Substitutions in a nanobody against L-rhamnose mutarotase

The target is a bacterial L-rhamnose mutarotase: MKRFGQVIKIKPEKLAYYRELHANPWKSVLDKIRECNIRNYSIFLLNDELLFAYFEYIGDNFEEDMQKMAADPETQRWWAETDPCQQPLELKEGEWWHTMEQIFYTK

The starting binder is a nanobody, numbered sequentially along its chain: QLQLVESGGGLVQAGGSLRLSCTASGSTHAMGWFRQGPGKEREFVAYIKWVAGSTYYADSVKGRFTISRDNAKNTLYLQMNSLKSEDTAVYYCAATITPFSPGAKVWGKGTRVTVSS

Co-folded model of the target and the binder:
């Protein structure tokens, strides 16, 4: 199992839409996330400025599962709705969500 | 596994142009170009969101380089105009598979560009 903590900025003018999208997520997107061995995917908001995500990966080949996710047309349509709402912290590394270092864990 | 294959590198005189290509074997969230000059660290050049088409450029190449893609051919392009000697580098194609893929960038083997004065 792998655990991921991530951060990105939210565009203020898109926050209401972003909340609506996640209050009514597409079933096909949720199914694909589960199919690709992602569990406990949560998004948290701080000060209407920062989005924090946490998820767990329980599969055997992360790259393979992420490629399967990227090949899904409904997932791509979902990203086309969510990406314009967000601002990456730094594009220079090619990251959209920034992955944070885990410094503590207990089961 | 996702594979990236670059082409189009070569020798060109300063002020000239080259077009780089990169073919991907599968779908991605975004693709881009990085480069590493002699004795330098690898640096970002340009990036494109695969479906959305949004583009991003390093300041050093803005206005001279154009990134584009052909979704039907799974092919990424970098049009390099007004080339300078400081553009001499190995150019790497890179792909980000999902918006949340940490350290999961896929890299090509690179294609060499040499700009002569």

All structures and binding outcomes here are computed predictions, and none has been checked by experiment.

Gain, loss or no change from the binder substitution I97R?

Result: A large predicted loss. The binder's I97 rests against E63, M66 and Q67 on a target helix, and with arginine the nanobody can no longer be placed reliably. A long, charged side chain probably suits this surface poorly, despite the nearby glutamate. The starting sequence remains the working design.

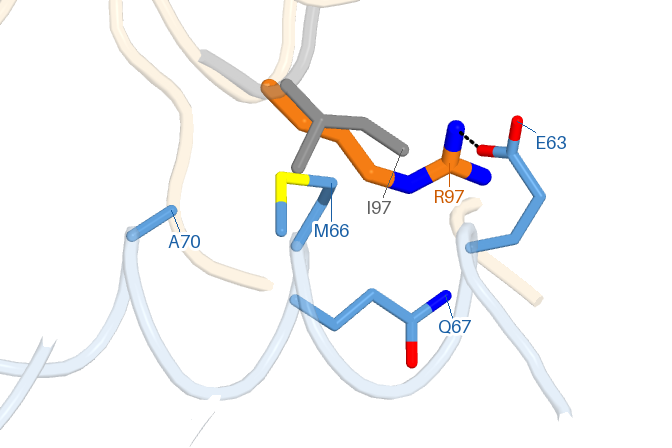
I97R is shown beside target E63, M66, Q67 and A70, with the old side chain gray, the new one orange and target residues blue. Here and below, any dashes link polar atoms that lie close in one sampled model; only those that persist from model to model count as bonds in the text.

Might the T28I mutant be expected to bind the target more poorly?

Result: No; predicted binding is similar. Binder position 28 hydrogen-bonds to target Q76 through its backbone, which either residue can supply. The working design keeps threonine.

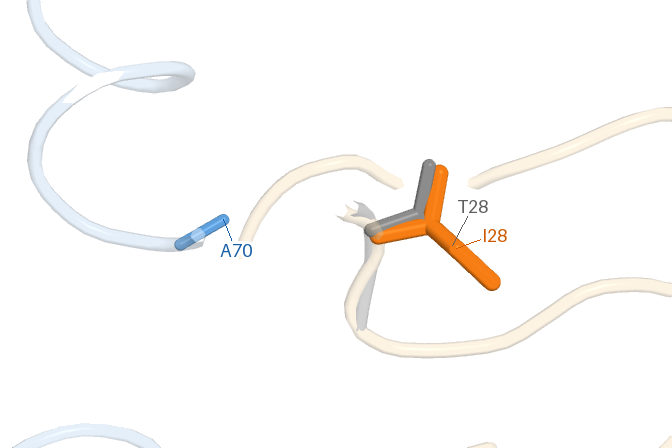
T28I is shown near target A70.

What would you expect if P99L were applied to the binder?

Result: Expect weaker binding. Proline lies against target W79 and W96 and pairs its backbone with that of target W97. Leucine touches W79 and W97, loses that pairing, and takes over the backbone hydrogen bond to target Q6 from binder F100. Proline's ring may help shape this loop, and it stays.

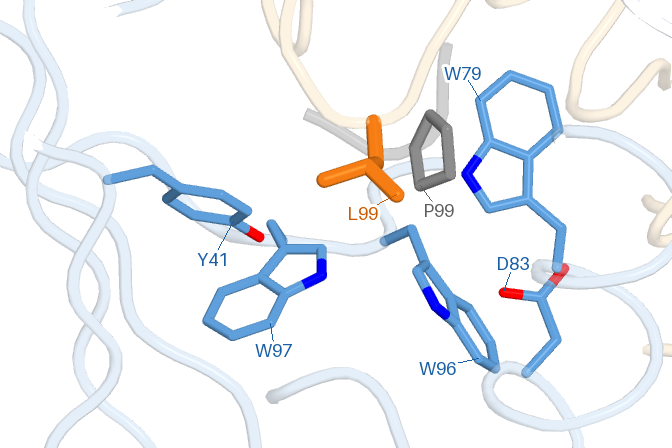
P99L is shown among target Y41, W79, D83, W96 and W97.

Gain, loss or no change from T96N/T98S?

Result: A predicted loss. Asparagine preserves the hydrogen bond from binder position 96 to the backbone of target G94. Serine at 98 still meets target M66 and W79 but no longer reaches M69. The missing methyl group is a plausible cause, though neither substitution is tested alone.

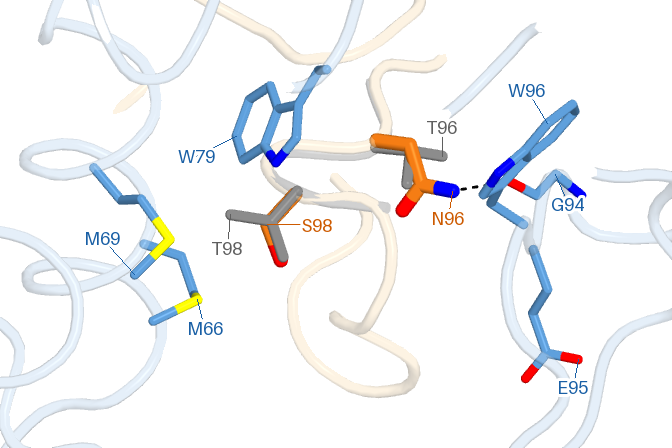
T96N/T98S is shown with target M66, M69, W79, G94, E95 and W96.

Might K49M be expected to weaken binding?

Result: No; it is predicted to bind better. Methionine gives up lysine's salt bridge to target D83 while staying against target W96. Elsewhere, binder S27 leaves target A71 and binder P102 leaves target F62. Burying a charge costs it its surrounding water, so a nonpolar neighbour for the tryptophan may be worth more than the salt bridge. K49M enters the working design.

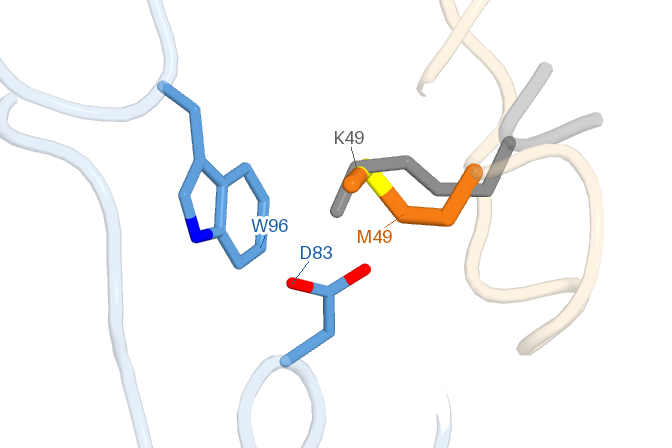
K49M is shown beside target D83 and W96.

What would you expect from adding V51A/I97L?

Result: Expect stronger binding. Alanine at 51 withdraws from target Q76 but still touches A80, and neighbouring binder A52 now reaches target P84. Leucine at 97 meets target M66 and Q67, as isoleucine does. The smaller residue at 51 may let its loop settle closer, but the credit belongs to the pair, and both are carried forward.

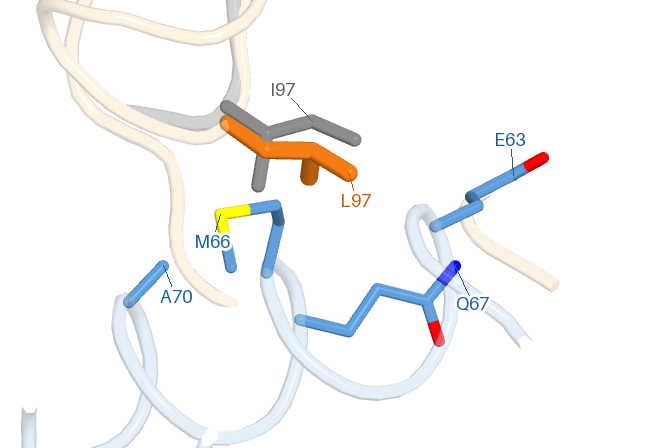
I97L is shown against target E63, M66, Q67 and A70.

Gain, loss or no change from M49L/A52S?

Result: Essentially no predicted change. Leucine keeps the contact with target W96 and adds D83, while serine only grazes target P84. Either both substitutions are tolerated or their effects cancel. Neither is adopted.

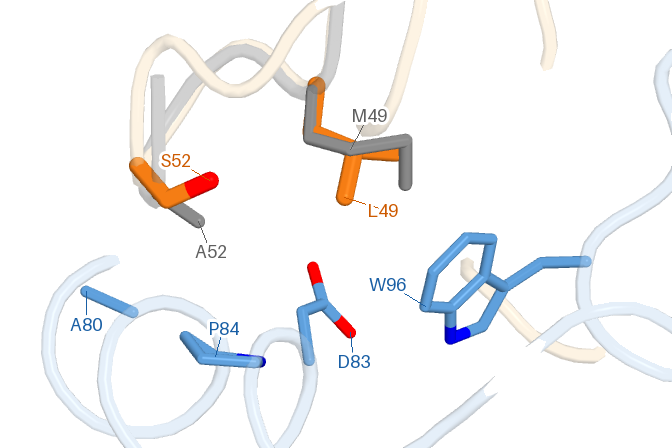
M49L/A52S is shown with target A80, D83, P84 and W96.

Might the H29W/T98I mutant bind more poorly?

Result: Yes, poorer binding is expected. Tryptophan retains histidine's target partners, W79, D83 and W96, and isoleucine retains threonine's, M66, M69 and W79. Some contacts form elsewhere, but binder F44, A51 and A52 lose target K92, A80 and P84, respectively. The added bulk may shift how the nanobody sits.

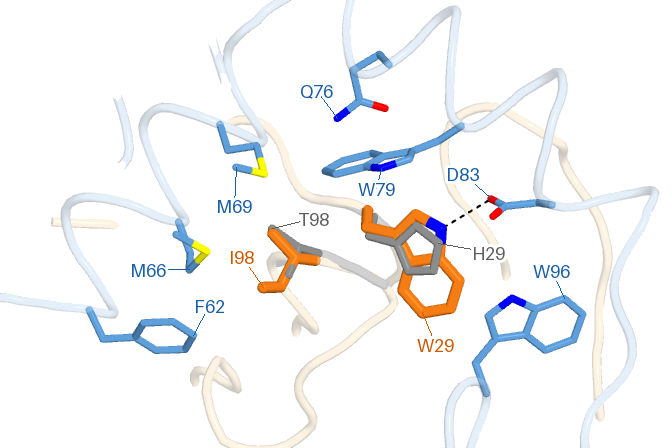
H29W/T98I is shown among target residues including M66, M69, W79, D83 and W96.

What would you expect if the binder carried T96V/F100Y?

Result: Expect weaker binding. Position 96 just brushes target G94 either way. Binder F100 occupies a largely hydrophobic pocket of target I38, Y41, F55, M66 and M69. Tyrosine keeps the backbone bond to target Q6 but loses I38 and M66. Its hydroxyl may fit the pocket badly, although valine could also contribute.

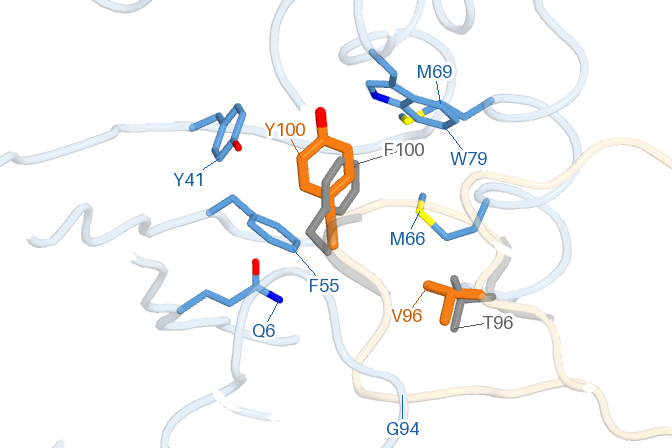
T96V/F100Y is shown with target Q6, Y41, F55, M66, M69, W79 and G94.

Gain, loss or no change from A51I?

Result: A large predicted loss. Isoleucine reaches target Q76 and W79 as well as A80. Meanwhile, binder T28 loses its hydrogen bond to target Q76, and binder A52 and F100 part from target P84 and Y41. A bulky branch here seems to wedge against the helix, touching more of the target at the expense of other residues.

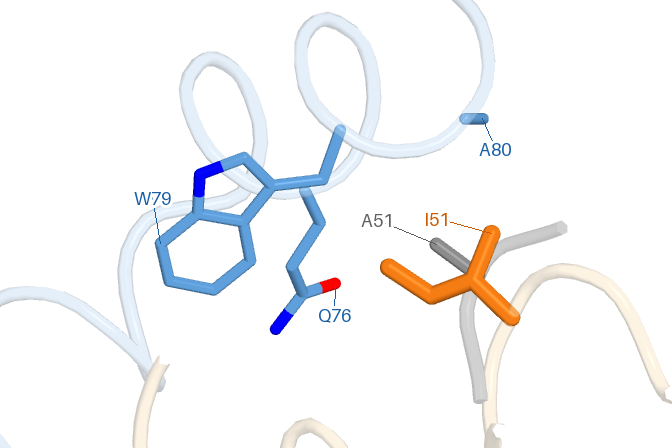
A51I is shown against target Q76, W79 and A80.

Might A51V/K105V be expected to weaken binding?

Result: Yes, much poorer binding is expected. Valine at 51 touches target Q76 again, and binder A52 once more loses target P84. Valine at 105 trades a hydrogen bond to the backbone of target E93 for contact with G94. The resemblance to A51I suggests crowding at 51, without clearing K105V.

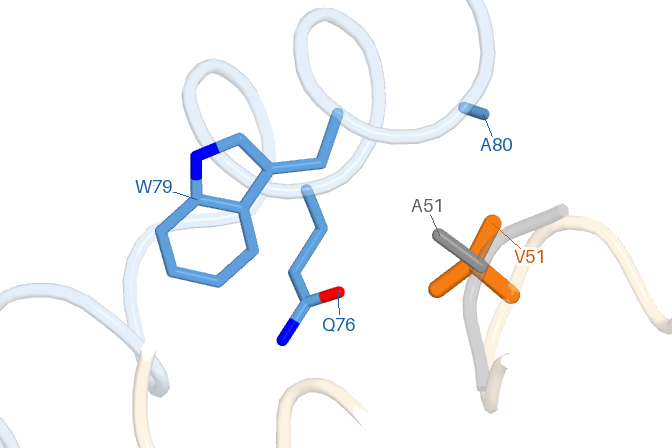
A51V is shown against target Q76, W79 and A80.

What would you expect from H29A/Y56Q?

Result: Expect roughly unchanged binding. Alanine at 29 keeps target W79 but gives up W96 and the hydrogen bond to D83. Glutamine at 56 loses the tyrosine's contacts with target L91 and W96 and merely skims P88. The contacts do not explain why this costs so little. The working design stays as it is.

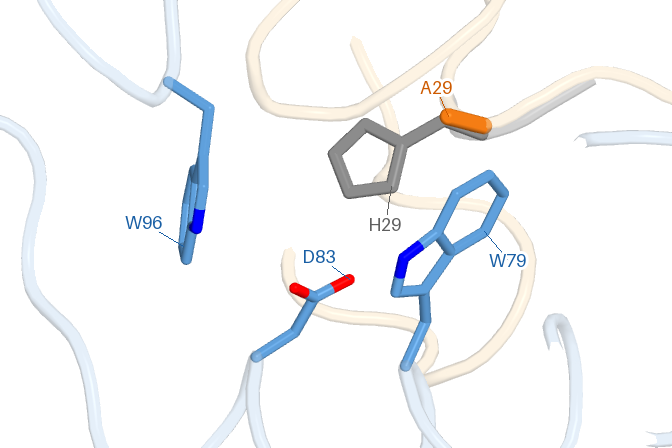
H29A is shown beside target W79, D83 and W96.

Gain, loss or no change from S27R/Y47S?

Result: A predicted loss. Position 27 moves from target A70 to A71, and position 47 loses its faint contact with target G94. Binder F44, Y56 and F100 also lose target K92, L91 and Y41, respectively. Binder Y47 may support its neighbours, but the arginine could equally be responsible.

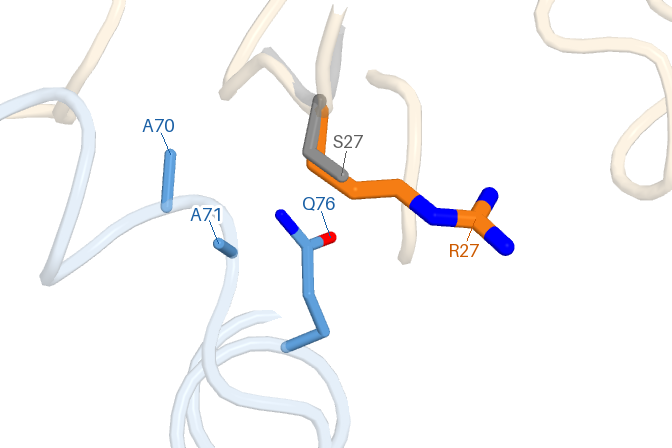
S27R is shown near target A70, A71 and Q76.

Might the H29K/P102F mutant bind more poorly?

Result: No; binding is predicted to be similar. Lysine lies against target W79 and W96, as histidine does, and forms a salt bridge with D83. Phenylalanine keeps proline's contacts with target F4 and T99. Binder P99 loses its hold on target W96 and W97 and replaces binder F100 in bonding to target Q6, with no evident net cost. The pair is not carried forward.

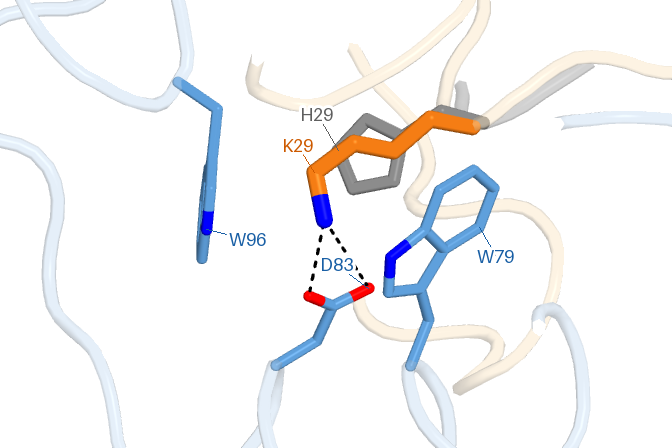
H29K is shown beside target W79, D83 and W96.

What would you expect if T96S/K105D were applied?

Result: Expect stronger binding. Serine, like threonine, only brushes target G94. Aspartate gives up lysine's bond to the backbone of target E93 and lightly touches F62 and E63. More happens elsewhere: binder F34 gains target K92 and G94, and binder Y47 gains target L91, while binder F44 loses target K92 and binder P99 loses target W96 and W97. The benefit may come from resettling against the target loop around G94, though neither substitution is isolated. Both join the working design.

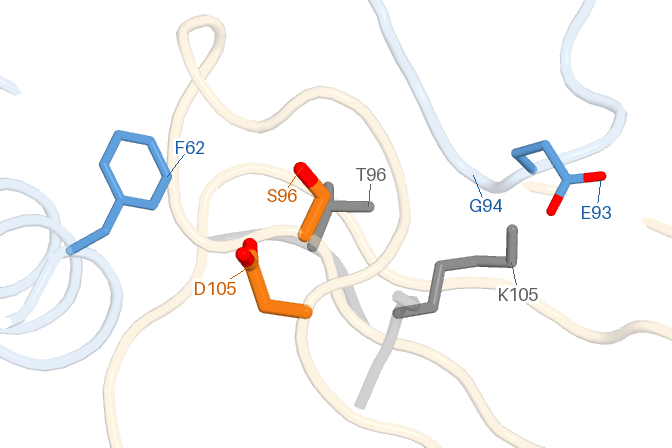
T96S/K105D is shown with target F62, E93 and G94.

Gain, loss or no change from L97V?

Result: A predicted loss. The shorter valine keeps target M66 and Q67 but falls short of E63. Binder F34 leaves target K92 and G94, and binder M49 leaves target D83. Hydrogen bonds to the backbones of target G94 and W97 return, yet apparently do not make up for leucine's reach.

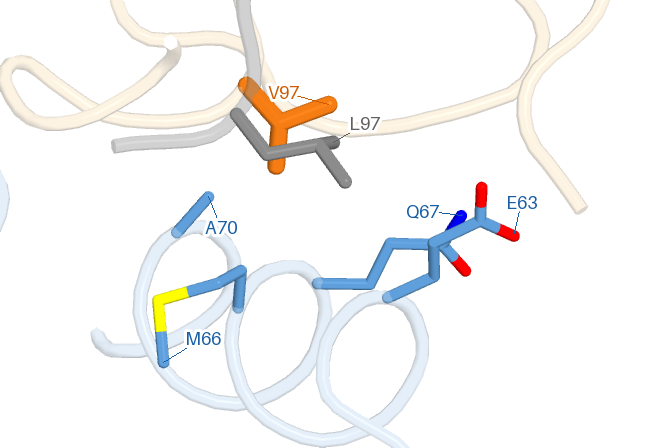
L97V is shown against target E63, M66, Q67 and A70.

Might the combination Y47K/L97V be expected to bind more poorly?

Result: Yes, poorer binding is expected. Valine again loses target E63. In the working design, Y47 rests on target L91 and G94 and hydrogen-bonds to the G94 backbone; lysine replaces all this with a bond to the backbone of target E95. Since L97V is unfavorable alone, we can say only that lysine does not rescue it.

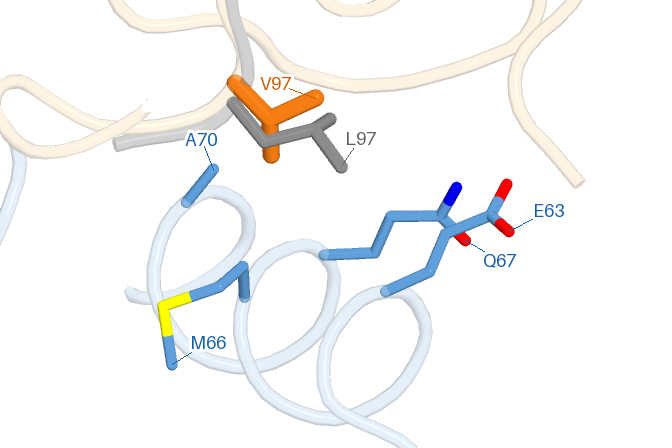
The L97V substitution of this pair is shown with target E63, M66, Q67 and A70.

What would you expect from A52K?

Result: Expect weaker binding. Lysine keeps alanine's contact with target P84 and adds A80, so the contacts offer no clear explanation. One possibility is the cost of bringing a charge against these nonpolar residues without forming a salt bridge.

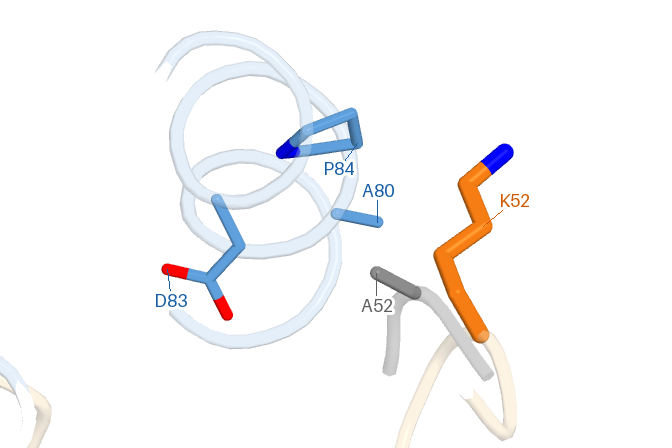
A52K is shown near target A80, D83 and P84.

Gain, loss or no change from T28I/S96L?

Result: A predicted loss. Position 28 keeps its backbone bond to target Q76. Where serine grazes target G94, leucine presses on target E95 and W96, and binder P99 regains target W96 and W97. Because T28I alone makes little difference in the starting design, leucine is the likelier cause, perhaps through its bulk beside the target loop.

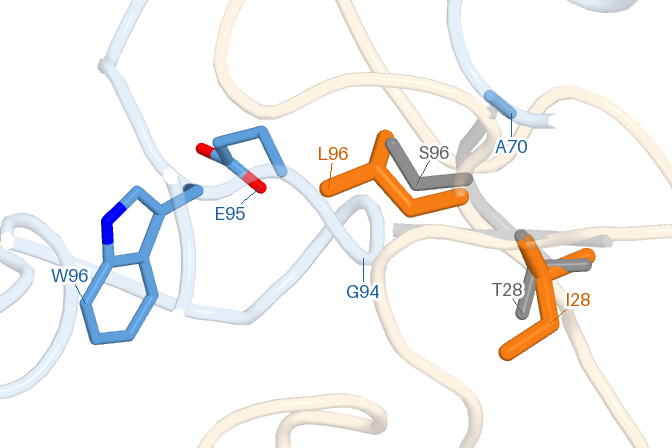
T28I/S96L is shown with target A70, G94, E95 and W96.

The best design overall carries K49M/V51A/T96S/I97L/K105D, has a confidently modelled interface, and is predicted to bind far better than the start: QLQLVESGGGLVQAGGSLRLSCTASGSTHAMGWFRQGPGKEREFVAYIMWAAGSTYYADSVKGRFTISRDNAKNTLYLQMNSLKSEDTAVYYCAASLTPFSPGADVWGKGTRVTVSS

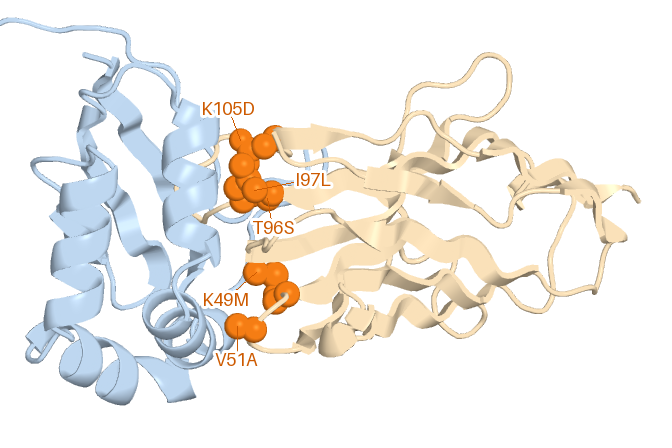
The whole final complex is shown with the target pale blue, the binder pale orange and side chains that differ from the start as orange spheres.

What, then, does this target want from a binder? The predictions favor a mostly nonpolar, closely fitted core at binder positions 97 to 100. Leucine at 97 spans target E63, M66 and Q67, threonine at 98 meets target M66, M69 and W79, and proline at 99 lies against target W79. Phenylalanine at 100 fills the hydrophobic pocket while its backbone bonds to target Q6.

Around that core, they favor an uncharged side chain such as methionine at binder position 49, beside target W96, and alanines at 51 and 52, facing target A80 and P84. Serine at 96 and aspartate at 105 are favored as a pair, with the binder's aromatic F34, F44, Y47 and Y56 lining the target loop from P88 to W96. Binder position 28 accepts isoleucine, and 29, 56 and 102 tolerate some changes, at least in the pairs tried.

The predictions argue against arginine or valine at binder position 97, bulk at 51, leucine at 99 and lysine at 49 or 52. Less certainly, since these come only in pairs, they disfavor larger residues at 96, serine or isoleucine at 98 and tyrosine at 100. An extra contact or a salt bridge is no guarantee of better predicted binding, so judge each side chain by how the whole interface settles around it.